A binder for this DUF2383 domain-containing protein from Chthoniobacter faces a chemically mixed site: a helical surface where leucines and alanines lie among lysines, glutamates and polar amides. It must cover the nonpolar patches while accommodating the charges around them.

Target: METITDLRSLLNDLIQTCKDGQEGYLTAAENVVDEEAKEFCNQCSLQRAKFAGELQSLAHELGNSNPEYASSVAGALHRGWINLKSAIVNREAHAILRECERGEGCAAETYDKVLQHALPAPIEETVRRHATAIHVAHERARALADAAAPHWV

Starting minibinder: MEEDEYESGKSRARTVLNFARDDFGNDGLDDDEIEDIVDRFADAGPGSVDEAVETFRDLLADYPDDITEADLDFIETAARILLRALRRR

Predicted starting complex, target first:
């Protein structure tokens, strides 16, 4: 069983992952023109904001004195959304959606790693529900990116 | 056509709230509540993110649901998306 300090660290990693996704998807939604892709990105941004709140509530129940923040080593903001700015500057919808796919894949991997730890039941239930939704969103982001891919002649 | 743009904006706003309907408070939002919120938010016509957040929170206060500090980022994100969905240009 994980210690309280270890549980807080795991939850903080997931919180930061969700906040990165919230901002990444919101930014992507602002910069895609396709209505289906924009709607998907908005829905995912909302979902991540909700997930972050749920995780923060779990962390608070562990007696959180102050929320830990991610390392300054360009950690959570950087990991899965590295090329989003470049894709936006170049106005490439395909590239924007590929960054969504990449970011979601990183989030799914992070969640799967946390689920390999021994978690108390209420924490495990919430994290597993999030992971299921993130895996579904990852496949959807891939499909949208594939549909937006240019045809090479 | 302005009628098509008006209906498109409200349709996008309904889609946003519909996706997240069960995430608003303990009981969620039903169809009539979603329609009421969309109409009243559009009628209020907030012009900034801060105004949109305040407007949305005021509208949600008409429903007897518990809203906590854990919901604040969700509420802000929803208000930002609604503001953009209803913007006429």

All structures and changes in binding described here are computed, not measured. At the start, binder helix 4 runs along the site, with Phe74, Thr77 and Ile81 meeting target Leu46, while helix 1 contributes Phe19 and Asp23.

## Design 1: F19M

With F19M, predicted binding goes up. In binder helix 1, Phe19 rests against target Gln43; methionine keeps that contact and also reaches target Glu39. A flexible chain may suit this polar surface better than a rigid ring. Binder Arg88 also gains a salt bridge to target Glu35. This becomes the working design.

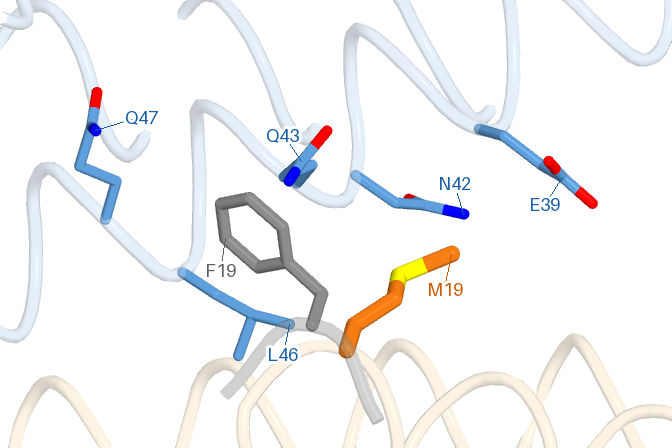
F19M near target Glu39, Asn42, Gln43 and Leu46, with the old side chain gray, the new one orange and target residues blue. These views use one predicted model apiece and draw its polar contacts as dashes; some don't hold up in repeat predictions, and the text doesn't count them.

## Design 2: S11R

The predicted change in binding for S11R is a decrease. Neither serine nor arginine at this helix 1 position touches the target consistently, so the contacts offer no explanation. The swap is dropped.

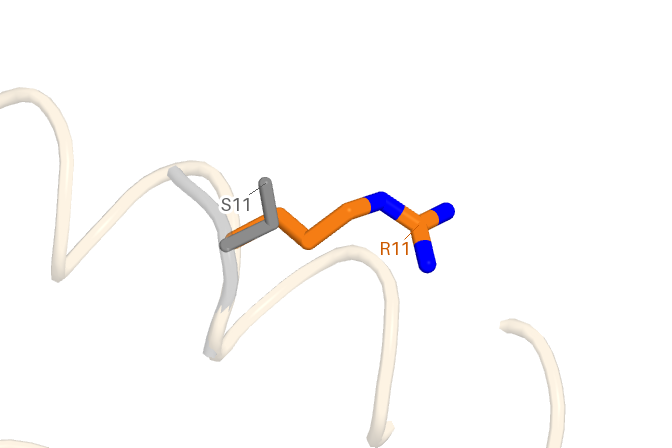
S11R, with no target residue close enough to draw.

## Design 3: D23Y+T77V+A78Y

D23Y+T77V+A78Y leaves predicted affinity greatly diminished, with no reliable placement on the target. The swaps remove binder Asp23, which shares a backbone hydrogen bond with target Lys50, and the Thr77 hydroxyl, which bonds to target Gln22. They also put a bulky ring where binder Ala78 grazes target Leu46. Any of these could be responsible, and none is kept.

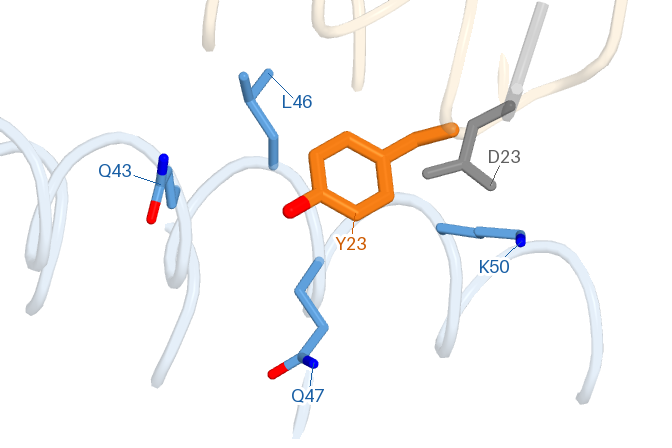
D23Y near target Gln43, Leu46, Gln47 and Lys50.

## Design 4: E69A+A70I+F74Q

E69A+A70I+F74Q is predicted to be very unfavorable for binding. Binder positions 69 and 70 lose touch with target Gln56 and Gly53. Gln74 still meets target Ala49 and Lys50 but gives up Leu46, and the bridge from binder Arg88 to target Glu35 disappears. Uncovering the leucine is a plausible cost, though it cannot be separated from the others. The working design stands.

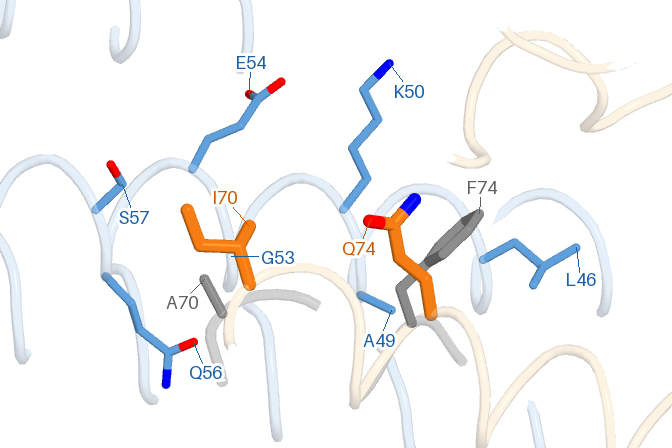
F74Q and A70I near target Leu46, Ala49, Lys50 and Gly53.

## Design 5: R80W

Introduced into this binder, R80W is a large predicted setback. Arg80, in helix 4, lies against target Leu26 and forms salt bridges with target Glu23 and Glu30. With tryptophan, no dependable complex emerges, perhaps because the broad ring fits poorly on this polar rim. The swap is discarded.

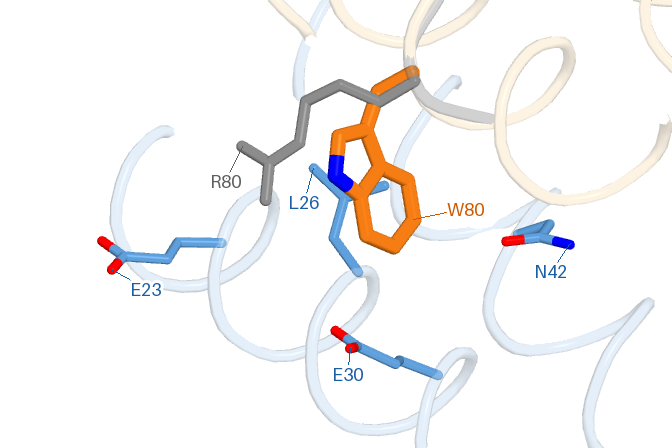
R80W near target Glu23, Leu26, Glu30 and Asn42.

## Design 6: I81F

Against the working design, I81F is a steep regression in predicted binding. Binder Ile81 nestles among target Leu26, Asn42 and Leu46, whereas the phenylalanine variant has no trustworthy docking position. The ring is also nonpolar, so its size or shape is the likely difficulty. Ile81 stays.

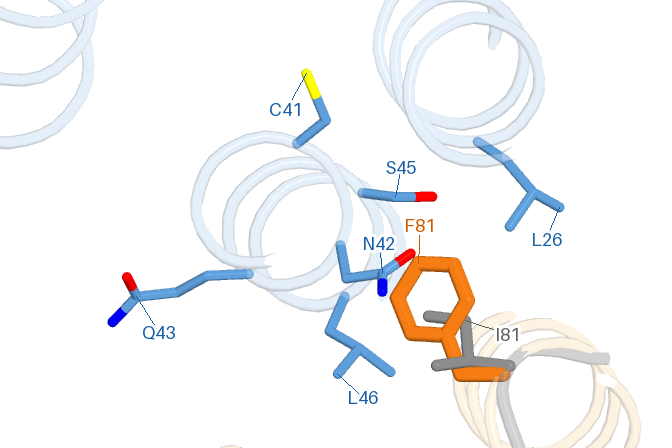
I81F, laid onto the earlier design's pose, near target Leu26, Asn42 and Leu46.

## Design 7: I81S

With I81S, predicted binding falls sharply, and the binder's placement is again uncertain. Serine is probably too small and polar to cover the two target leucines. Together with the phenylalanine result, this suggests a close steric fit for isoleucine, which is retained.

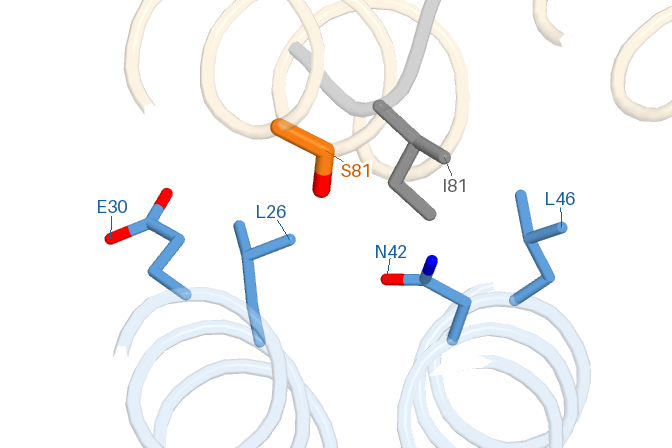
I81S, laid onto the earlier design's pose, near target Leu26, Asn42 and Leu46.

## Design 8: M19K+I81L+R88M

The computed change for M19K+I81L+R88M is a large decrease in binding, with no convincing complex. Binder position 19 gains a charge, position 81 changes its branching, and position 88 loses the charge that pairs with target Glu35. Leucine alone cannot be blamed, and all three swaps are dropped.

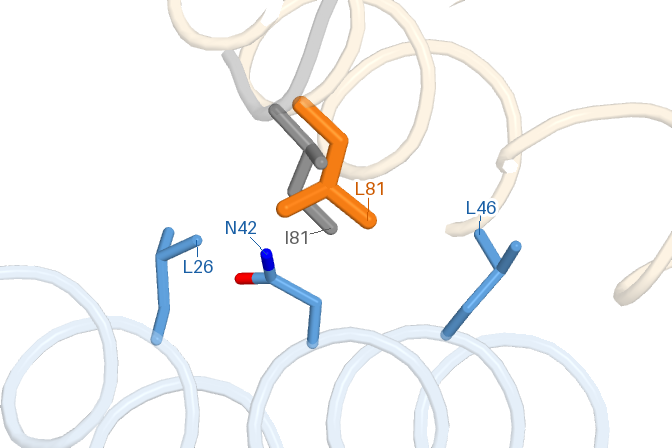
I81L near target Leu26, Asn42 and Leu46.

## Design 9: D73F

D73F improves predicted affinity over the working design. In binder helix 4, Asp73 forms a salt bridge with target Lys19. Phenylalanine instead lies against target Lys19, Gln22, Ala49 and Ala52, and binder Thr77 gains packing with target Gln22 and Ala49. Covering the alanines and the hydrocarbon stems of the longer side chains appears to be worth more than an ion pair that competes with water. The swap is carried forward.

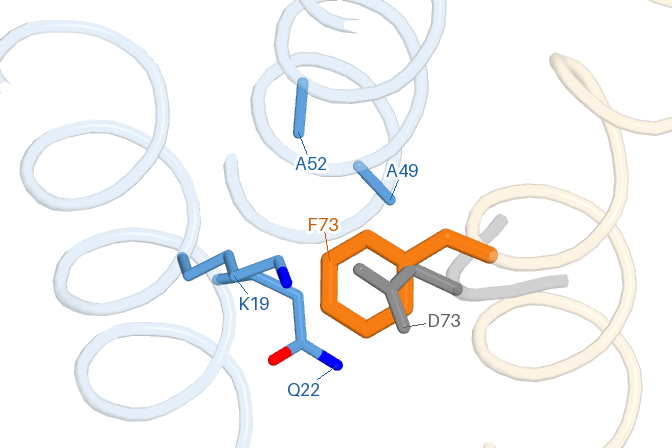
D73F near target Lys19, Gln22, Ala49 and Ala52.

## Design 10: E2T+S8R+R80E

E2T+S8R+R80E is favorable for predicted binding. Binder positions 2 and 8 make no lasting target contact before or after. Arg80, which in the current model simply rests on target Leu26, gives way to a glutamate that does the same. A positive charge is apparently dispensable there, but the contacts do not explain the gain. All three swaps join the working design.

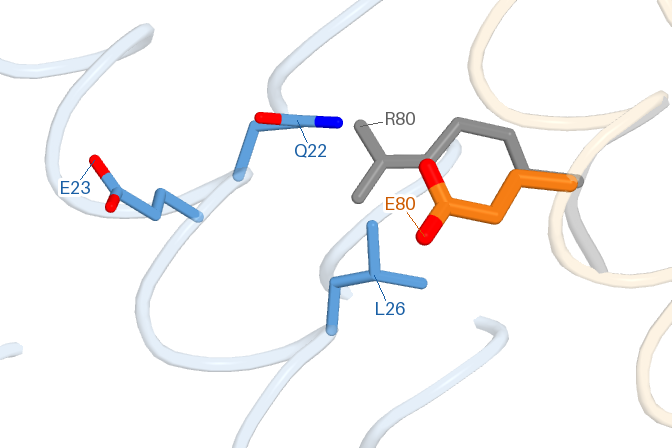
R80E near target Gln22, Glu23 and Leu26.

## Design 11: G28D

Introduced into a binder loop, G28D is a major predicted setback. Neither residue holds a target contact, yet the interface shifts. Binder Arg12 gains a bridge to target Glu35, while binder Met19, Asp23 and Phe74 lose, respectively, packing on target Asn42, the backbone hydrogen bond with Lys50 and packing on Ala49. Glycine may allow a loop conformation that aspartate resists, and it stays.

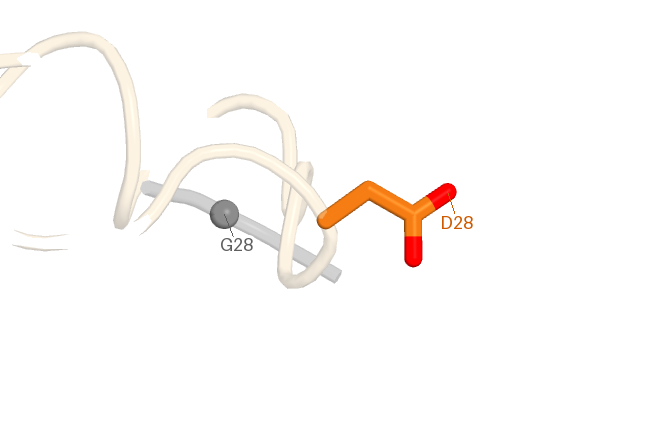
G28D, with the old binder laid onto the new pose and no target residue close enough to draw.

## Design 12: A20I+D23N+A78T

A20I+D23N+A78T falls far behind the working design in predicted binding. Binder Ile20 packs more fully on target Leu46, while Thr78 only brushes it, as alanine did. Binder Asn23 bonds to target Gln43 instead of Lys50, and the salt bridges from binder Asp71 to target Lys50 and binder Arg88 to target Glu35 vanish. The added packing seemingly cannot repay these losses, and the set is dropped.

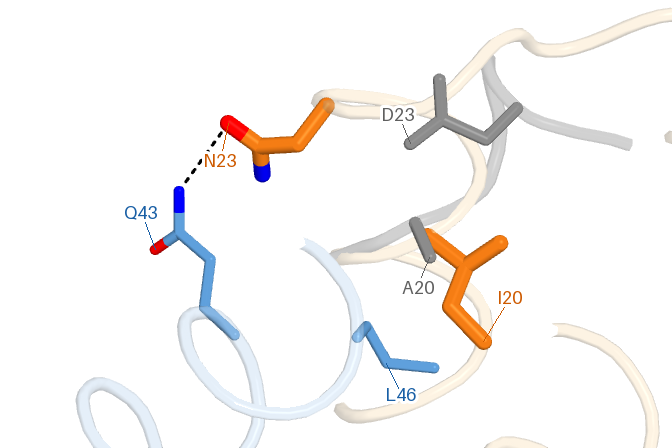
D23N and A20I near target Gln43 and Leu46, with the old binder laid onto the new pose.

## Design 13: A70K+F73Y+I81A

With A70K+F73Y+I81A, predicted binding drops steeply and no reliable arrangement is found. Binder position 70 grows beside target Gly53 and Ser57, the ring at 73 gains a hydroxyl, and position 81 shrinks. The last echoes I81S and might suffice, but it is not isolated here. None is kept.

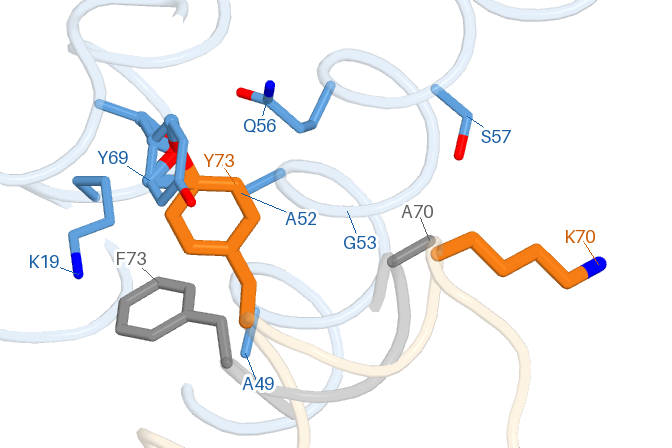
F73Y and A70K near target Lys19, Ala49, Ala52, Gly53 and Ser57.

## Design 14: S11R+T15G+R88P

For S11R+T15G+R88P, the prediction is essentially no change in binding. Binder positions 11 and 15 remain clear of the target, and Met19 slips off target Leu46. Pro88 loses arginine's bridge to target Glu35, but binder Arg89 takes it over, which may cushion the loss. The working design is unchanged.

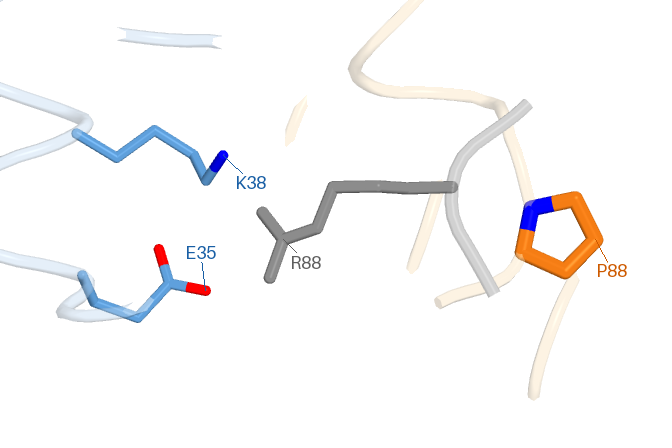
R88P near target Glu35 and Lys38.

## Design 15: T15G

T15G alone roughly retains the predicted affinity. Neither residue engages the target from helix 1. Binder Met19 again loses target Leu46, suggesting that this contact matters little. The swap is not adopted.

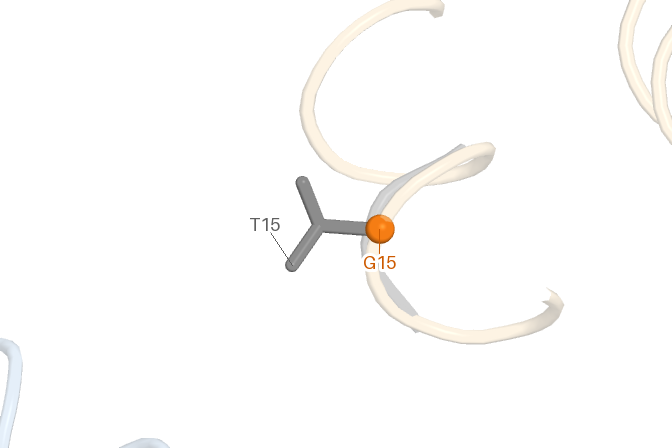
T15G, with no target residue close enough to draw.

## Design 16: S11R+M19R+P64V

S11R+M19R+P64V is about neutral for predicted binding. Binder Arg19 keeps target Gln43 and trades packing on Asn42 and Leu46 for a salt bridge with Glu39, possibly an even exchange. Binder positions 11 and 64 make no sustained contact, and the earlier cost of S11R is either absent or masked. These swaps are left out.

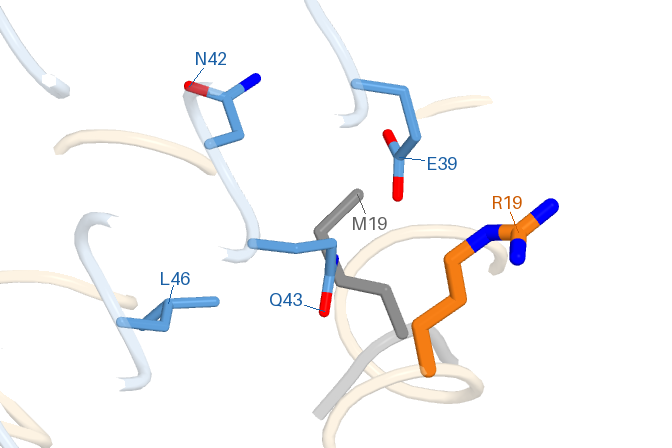
M19R near target Glu39, Asn42, Gln43 and Leu46.

## What this target asks of a binder

The best overall is design 10, carrying E2T+S8R+F19M+D73F+R80E. It has a confidently modelled interface and far better predicted binding than the start.

Final sequence: MTEDEYERGKSRARTVLNMARDDFGNDGLDDDEIEDIVDRFADAGPGSVDEAVETFRDLLADYPDDITEADLFFIETAAEILLRALRRR

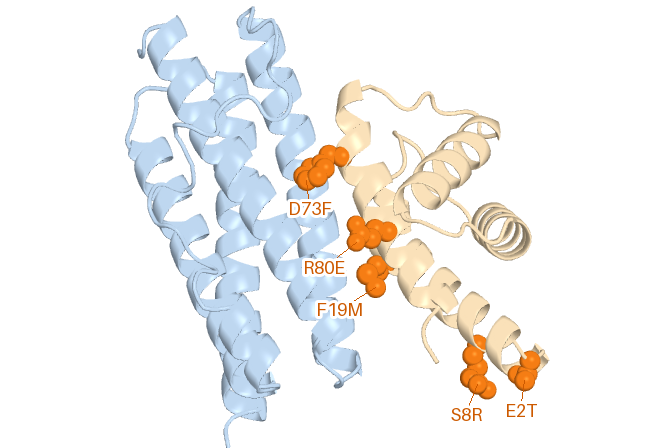
The final complex, with the target pale blue, the binder pale orange and side chains that differ from the start as orange spheres.

The predictions favor a nonpolar stripe on binder helix 4: Phe73 over target Ala49 and Ala52, Phe74 over Leu46 and Ala49, and Ile81 against Leu26 and Leu46. Within it, binder Thr77 both packs and hydrogen-bonds to target Gln22. The evidence is most direct for positions 73 and 81, since 74 and 77 change only alongside other swaps.

Around that stripe, the favored arrangement has binder Asp23 and Asp71 at target Lys50, binder Arg84 at target Glu30, and an arginine at 88 or 89 for target Glu35. Long, flexible side chains seem to suit binder positions 19 and 80. The predictions argue against tryptophan at 80, a ring or a small polar residue at 81, and aspartate in place of the loop's Gly28.